# Designing a minibinder against an alphaproteobacterial RES domain-containing protein

Target sequence: MNSYETFAGVDAFQKFSREVALCRRYLRSPGSERFLRAVAATCEERLRPVAAGETFWRAQIGHGWVHDTEAGRRMRGPHPETRMKPLPDRASEGRINPKGIPCLYFATTREVAMSEVRPWIGSFVSVGRFQTTRGLIVADCSLLHDYVARVAEHPSPAEIEKIVWANIDRAFSRPVTRSDDTAEYAATQVLAELFRAEGYDGVMYGSALSANGKNVALFDLGCAEQVDSAVFTVRRASFEFDEVAP

Starting binder sequence: SEFEDYQDYFMEHMKSYIESIEEIMQEMMKSGGKDAEEYMEMIEDTLEEMMGLMKQMMEIMEMFMKKASQ

In silico complex, binder last:
């Protein structure tokens, strides 16, 4: 692998992220373009096939109403299918997609899907079970988000690559806590667009809300269709707390 | 800010409940007033669920005000 296809240093992602968030997002510096080439050259190891008919889950707060023929009236049911997918031309931005360009956000488990919408006790949650309509490939950014490195004084190219990918993975899995002028999603949205340009159908990444499940975003709204749905009510919630040291 | 993130969360879900009420009202109008009591019960149930969200908002606001006074 030549020098144009390797990361410049252990802080390559951080430098890239600052530039696209705060300085130049669309017409980037040569340093950021080198970073993207290195991502493209190394993301092959992140290729994860997804079979046709694979199940993913999506949740939304609230519920719909369905006619119950036996009861002769409408009963609480899941949201209608039209409420479970983004509208093609009115997508809100997310970690993977810029505003206006929709994608499908899923979880690999029902528990993660419901937890990601942050319901409260006594609320209703609609859950859709989706199946992929064809075989897909996704970029797996869930491999190193928990990796903690001790940086050697002179890290090897392989060690640099691992540290940089750990930072990329962590950026995809980190909880979103901001709504100010800072473009918190800029770096992950640019990377998702790179993965799409490289021929990936989506991105798989970790969830801060569960160790067992993952998030998956699919770029094409036609890649999955809802095959079943249900409504749940929240009975119990559990939290873990850490003390913040002064 | 953490409070601003919660405000966005609250407004998004309030909008969703308003959409649900609008859908119920549209179905009631299509029925020509048939089953009006049932549709009114559905609206009342939805409003009660919205009150639950508002209660969560108030509790979180109280937490922010309490922390600010410390």
């Amino acid at each position: 692998m030549n020098s144009y296809e390797t990361f410049a240093g252990v802080d390559a992602f951080q430098k890239f992220s600052r530039e696209v968030a705060l300085c130049r997002r669309y017409l980037r510096s040569p340093g950021s373009e080198r970073f993207l080439r290195a991502v493209a050259a190394t993301c092959e190891e992140r290729l994860r096939p997804v079979a046709a008919g694979e199940t993913f889950w999506r949740a939304q707060i609230g519920h719909g109403w369905v006619h119950d023929t036996e009861a002769g009236r409408r009963m609480r049911g899941p949201h209608p299918e039209t409420r479970m997918k983004p509208l093609p031309d009115r997508a809100s931005e997310g970690r993977i997609n810029p505003k206006g360009i929709p994608c499908l956000y899923f979880a690999t488990t029902r528990e993660v899907a419901m937890s990601e919408v942050r319901p409260w006790i006594g609320s209703f949650v609609s859950v859709g079970r989706f199946q992929t309509t064809r075989g897909l490939i996704v970029a797996d950014c869930s491999l190193l988000h928990d990796y903690v490195a001790r940086v050697a004084e002179h890290p090897s190219p392989a060690e640099i690559e691992k540290i940089v990918w750990a930072n990329i993975d962590r950026a995809f899995s980190r909880p979103v806590t901001r709504s100010d002028d800072t473009a918190e999603y800029a770096a992950t949205q640019v990377l998702a667009e790179l993965f799409r340009a490289e021929g990936y159908d989506g991105v798989m990444y970790g969830s801060a809300l569960s160790a067992n499940g993952k998030n998956v975003a699919l770029f094409d709204l036609g890649c999955a269709e809802q095959v079943d749905s249900a409504v749940f009510t929240v009975r119990r919630a559990s939290f873990e707390f850490d003390e913040v040291a002064p | 800010s953490e409070f601003e993130d919660y405000q966005d969360y609250f407004m998004e879900h309030m909008k969703s409940y308003i959409e649900s009420i609008e859908e119920i009202m549209q179905e009631m109008m299509k029925s020509g007033g048939k089953d009006a009591e049932e549709y009114m019960e559905m609206i009342e149930d939805t409003l009660e669920e919205m009150m639950g969200l508002m209660k969560q908002m108030m509790e979180i606001m109280e937490m922010f005000m309490k922390k600010a006074s410390q």

All structures and binding effects described here come from prediction rather than measurement.

## The target's W65 patch and R83

Round 1 makes the replacement T46I in the binder's second helix, and predicted binding is far weaker. T46 only grazes target W65, and the I46 variant cannot be placed reliably on the target. There may be too little room for a larger side chain, but no contacts confirm this. The starting design remains the current lead.

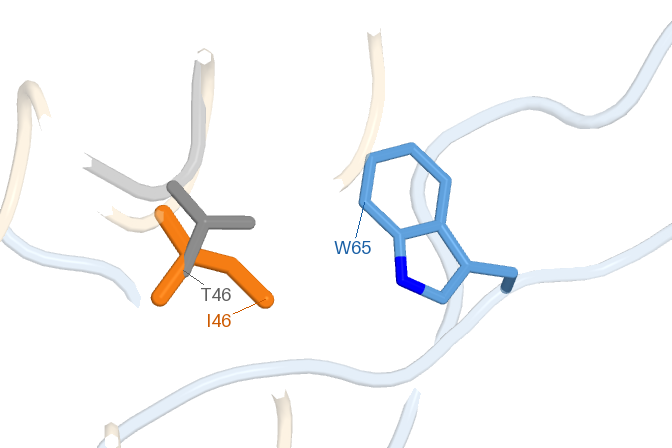
T46I beside target W65, with the old side chain gray, the new one orange and the target blue. Each close-up shows one of several predicted models, with close polar atoms joined by dashes; the text counts only contacts that most of the models share.

Round 2 tries E19R+Q56V, which is predicted to be neutral. Binder E19 forms a salt bridge with target R83; R19 rests against that arginine despite their like charges. Binder V56 lies against target W120, as Q56 does. The salt bridge appears dispensable here, but neither replacement is kept.

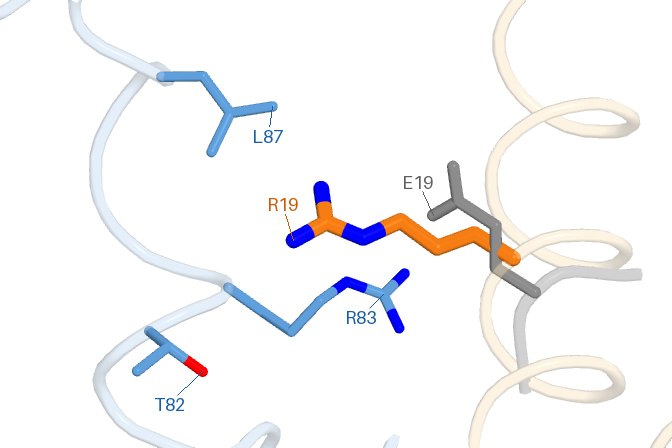
E19R with target T82, R83 and L87.

In round 3, D45E+L53A is predicted to be harmless. Binder E45 preserves both the packing against target W65 and the salt bridge to target R76. A53 still reaches target W120, which binder H13 and M57 now also touch, perhaps compensating for the smaller side chain. The current lead is unchanged.

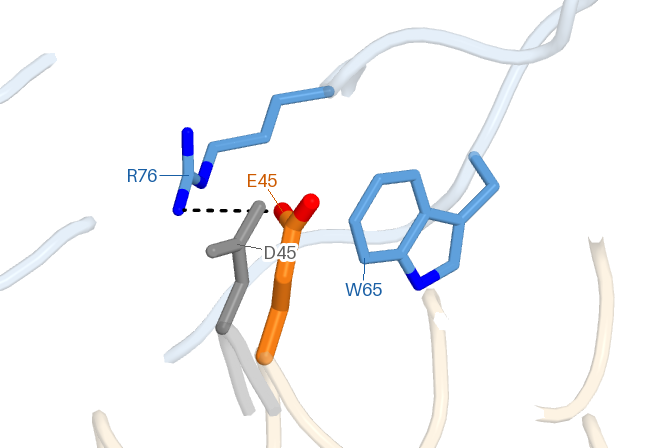
D45E with target W65 and R76.

Round 4 introduces E19D+E38V, giving a poorer predicted binder that is set aside. In the current lead, E19 pairs with target R83, while E38 lies against target R73 and hydrogen-bonds to the backbone of target R74. Valine's side chain cannot make that bond, but the variant has no dependable modelled arrangement, and either replacement could be responsible.

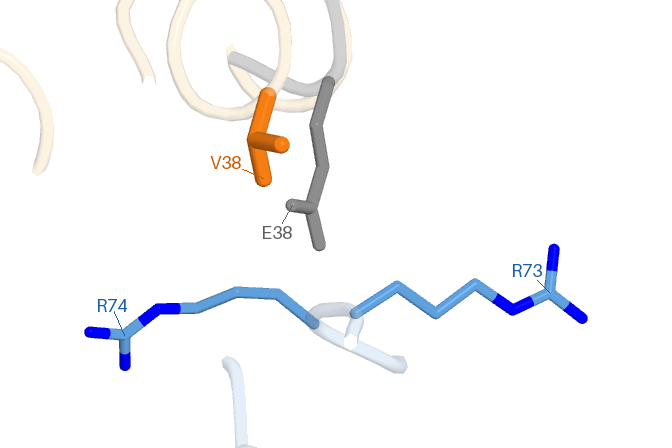
E38V with target R73 and R74.

## Charged partners of target R76 and R83

Round 5 tests E49Q alone, and predicted binding is about the same. Binder Q49 keeps the hydrogen bond to target H63 and the packing against target F124, but gives up the salt bridge to target R76. Negative charge therefore seems optional at this position. The current lead retains E49.

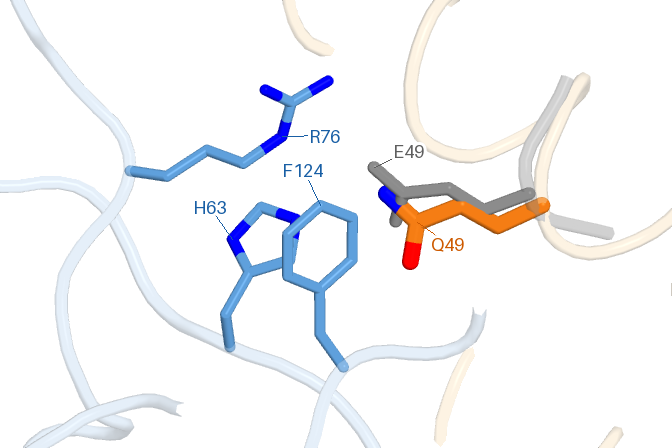
E49Q with target H63, R76 and F124.

Round 6, S16A+E23R, is predicted to be deleterious and is not kept. Both original residues engage target R83, S16 through hydrogen bonds and E23 through a salt bridge. No reliable complex emerges for the variant. Removing a hydroxyl and bringing positive charge near an arginine are both plausible causes.

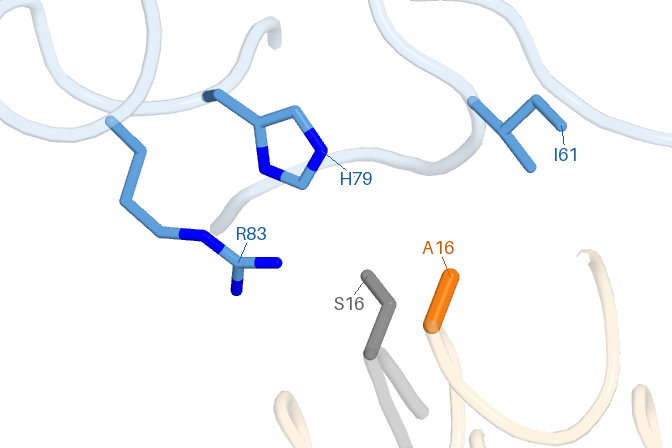
S16A with target I61, H79 and R83.

Round 7 combines E4V+E23H+D45L+Q56S, with a neutral predicted effect. Binder V4 and H23 make no lasting target contact, and the salt bridges from positions 23 and 45 to target R83 and R76 disappear. L45 still lies against target W65, and S56 against target W120. Those bridges seem expendable, although new contacts from binder D8 and H13 may mask a cost. The current lead stands.

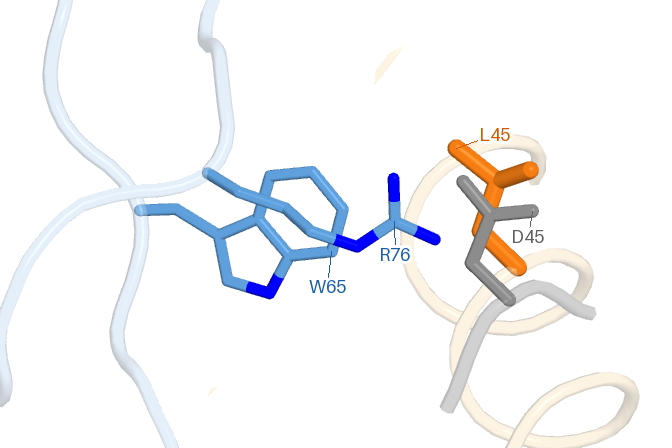
D45L with target W65 and R76.

In round 8, Y9W+E19N+S20Y+D45Q weakens predicted binding and is discarded. Binder Y9 contacts target R118, E19 and S20 engage target R83, and D45 meets target W65 and R76. With no trustworthy placement of the variant, the loss cannot be traced to any one replacement.

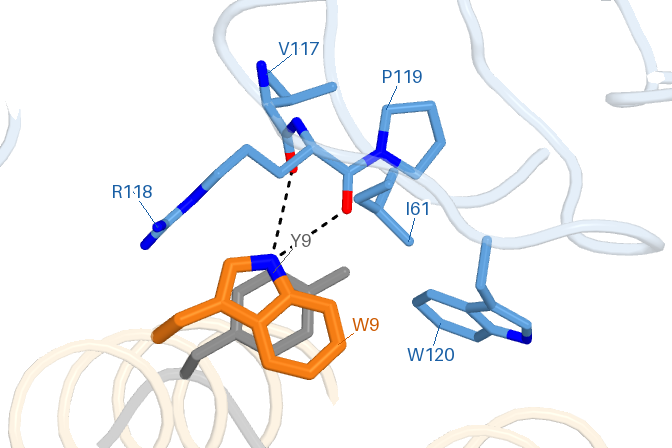
Y9W with target I61, V117, R118, P119 and W120.

## Around target R118 and F124

Round 9 makes D5E+E27Q+Q56H+M61E, and predicted binding is stronger. Binder D5 contacts the target loop from T177 to S179; the longer E5 forms a salt bridge with target R118 instead. Binder Q27 brushes target R74, H56 maintains packing against target W120, and position 61 still has no stable partner. The new bridge is a plausible explanation, but its effect is not isolated. All four replacements enter the current lead.

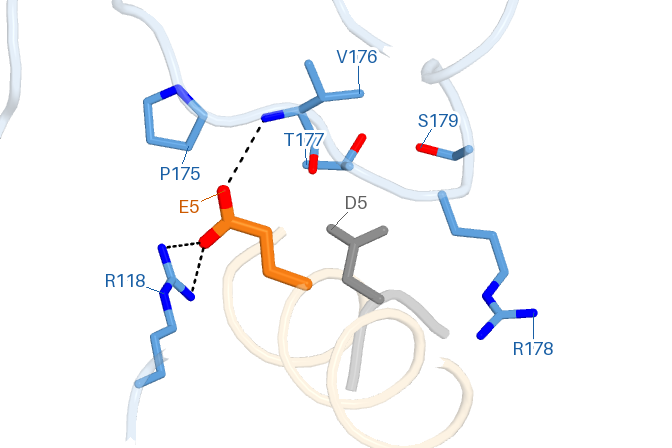
D5E with target R118 and the stretch from P175 to S179.

Round 10 tries E4V+E49Y, which is predicted to be very harmful and is dropped. Binder E4 has no persistent contact, whereas E49 meets target H63, R76 and F124. The variant yields no convincing complex. Since E4V appears in a neutral combination and E49Q tolerates loss of charge, tyrosine's bulk is the likeliest cause.

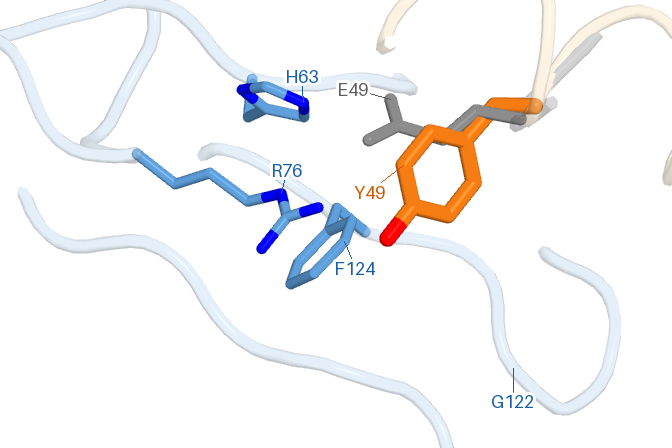
E49Y with target H63, R76, G122 and F124.

In round 11, Y6W+Y9W is predicted to be beneficial. Binder Y6 has no stable partner, but W6 lies against target R118. Y9 packs against that arginine and hydrogen-bonds to its backbone; W9 extends the packing to target I61 and W120 and bonds to the backbone of target V117 instead. Broad indole rings suit both arginine's flat guanidinium group and nonpolar neighbors, which may explain the gain. Binder D35 also gains a salt bridge to target R74. The pair joins the current lead, with credit undivided.

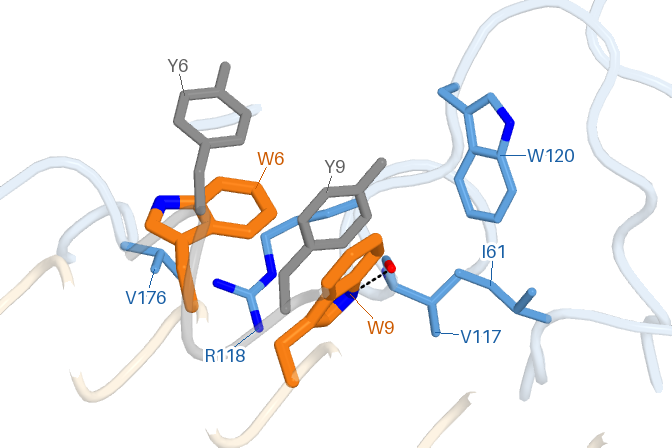
Y6W and Y9W with target I61, V117, R118, W120 and V176.

## Polar contacts at target R83 and H63

Round 12 tests S20D, and the result is a poorer predicted binder. The hydrogen bond from binder S20 to target R83 becomes a salt bridge, but that arginine loses its bridge to binder E19 and its bond to the backbone of binder S16. Binder W9 also parts from target I61. The new charge pair seems to disturb more than it adds, so S20 stays.

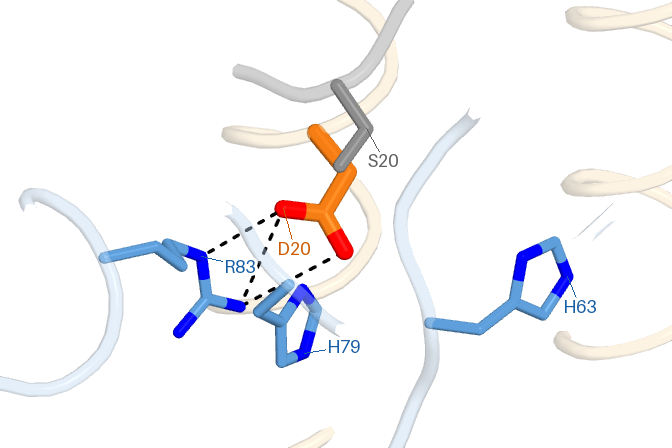
S20D with target H63, H79 and R83.

Round 13 examines S20D+E49Q, and predicted binding is weaker than for the current lead. Binder D20 again pairs with target R83, which now loses its bridge to binder E23 along with the S16 backbone bond. Binder Q49 keeps target H63 and F124 as partners but loses R76. The single replacements point to S20D as the cause, and neither is adopted.

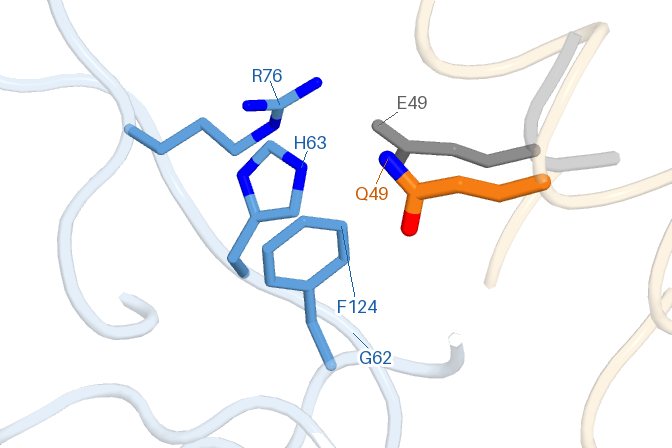
E49Q with target G62, H63, R76 and F124.

## Target I61, W120 and the R178 loop

Round 14, W9E, is predicted to be strongly deleterious. Binder W9 spans target I61, V117, R118 and W120, whereas E9 only skims R118. An opposite charge apparently cannot substitute for a broad aromatic surface here, and W9 remains.

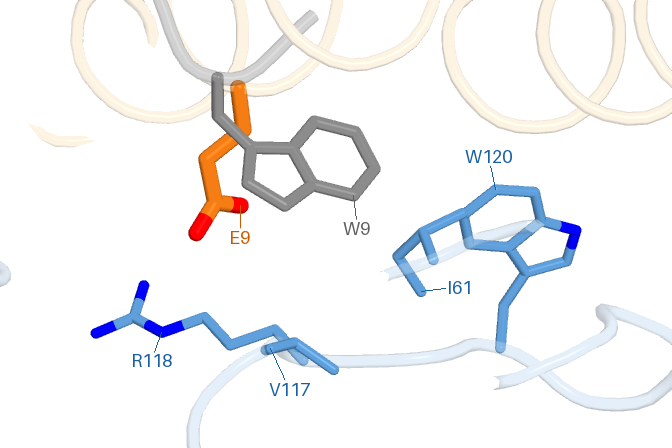
W9E with target I61, V117, R118 and W120.

Round 15 introduces H13V, which is predicted to be helpful and enters the current lead. Both side chains rest against target I61, and nonpolar valine may be the better match for isoleucine. The contacts alone do not explain the gain: binder W9 loses touch with target I61, and binder E4 approaches the like-charged target D180.

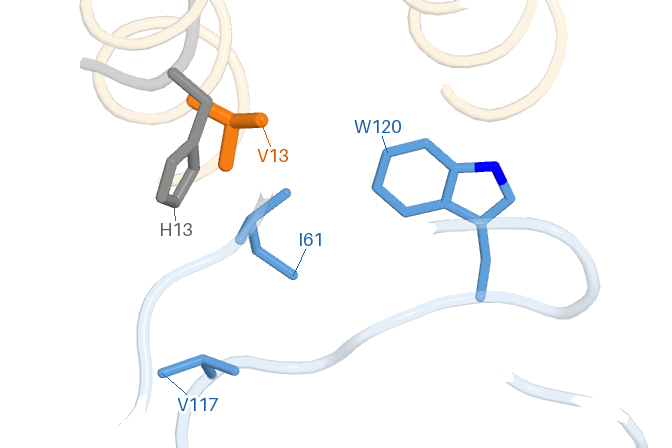
H13V with target I61, V117 and W120.

In round 16, D8W+L53F gives a much poorer predicted binder. Binder W8 lies against target R178, which D8 only grazes, and F53 contacts target W120, as L53 does. Elsewhere, binder W6 separates from target R118, and binder D35 loses its bridge to target R74. Added bulk at either position may shift the binder. Neither replacement is kept.

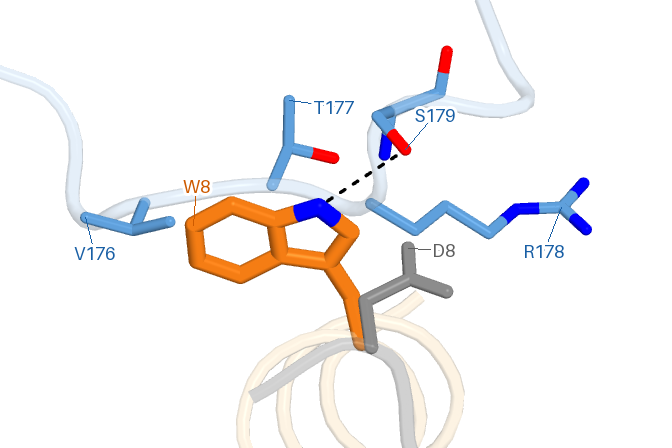
D8W with target V176, T177, R178 and S179.

## The interface as a whole

The best design comes from round 15 and carries D5E+Y6W+Y9W+H13V+E27Q+Q56H+M61E. Its interface is modelled with confidence, and its predicted binding is far stronger than that of the starting design.

Final sequence: SEFEEWQDWFMEVMKSYIESIEEIMQQMMKSGGKDAEEYMEMIEDTLEEMMGLMKHMMEIEEMFMKKASQ

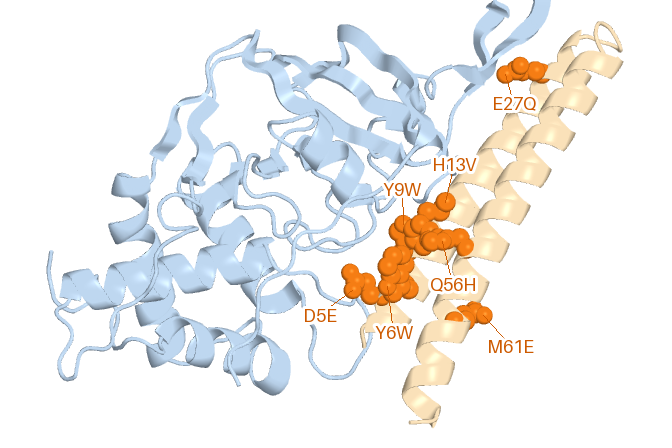
The final complex, with the target pale blue, the binder pale orange and side chains that differ from the start as orange spheres.

On the binder's first helix, the predictions favor tryptophans at positions 6 and 9 against the target's R118 and W120 patch, and valine at 13 beside target I61. Around target R83, they favor keeping binder S16 and S20 as small hydrogen-bonding residues, alongside E19 and E23. Binder E5 ends up against target V176 and T177, so its earlier salt bridge appears unnecessary.

On the second helix, binder E38, Y39 and M42 cover target R73, R74 and W65, although Y39 and M42 are untested. Binder position 49 suits glutamate or glutamine, either of which bonds to target H63 and packs against target F124. Binder positions 45 and 56 accept varied side chains that preserve packing, at least in the combinations tried.

The predictions argue against glutamate at binder position 9, aspartate at 20 and isoleucine at 46. Less certainly, because they come with other replacements, large aromatics at 8, 49 and 53 are also disfavored. Although this surface is rich in arginine, the predictions favor well-fitted packing and intact hydrogen bonds over simply adding negative charge.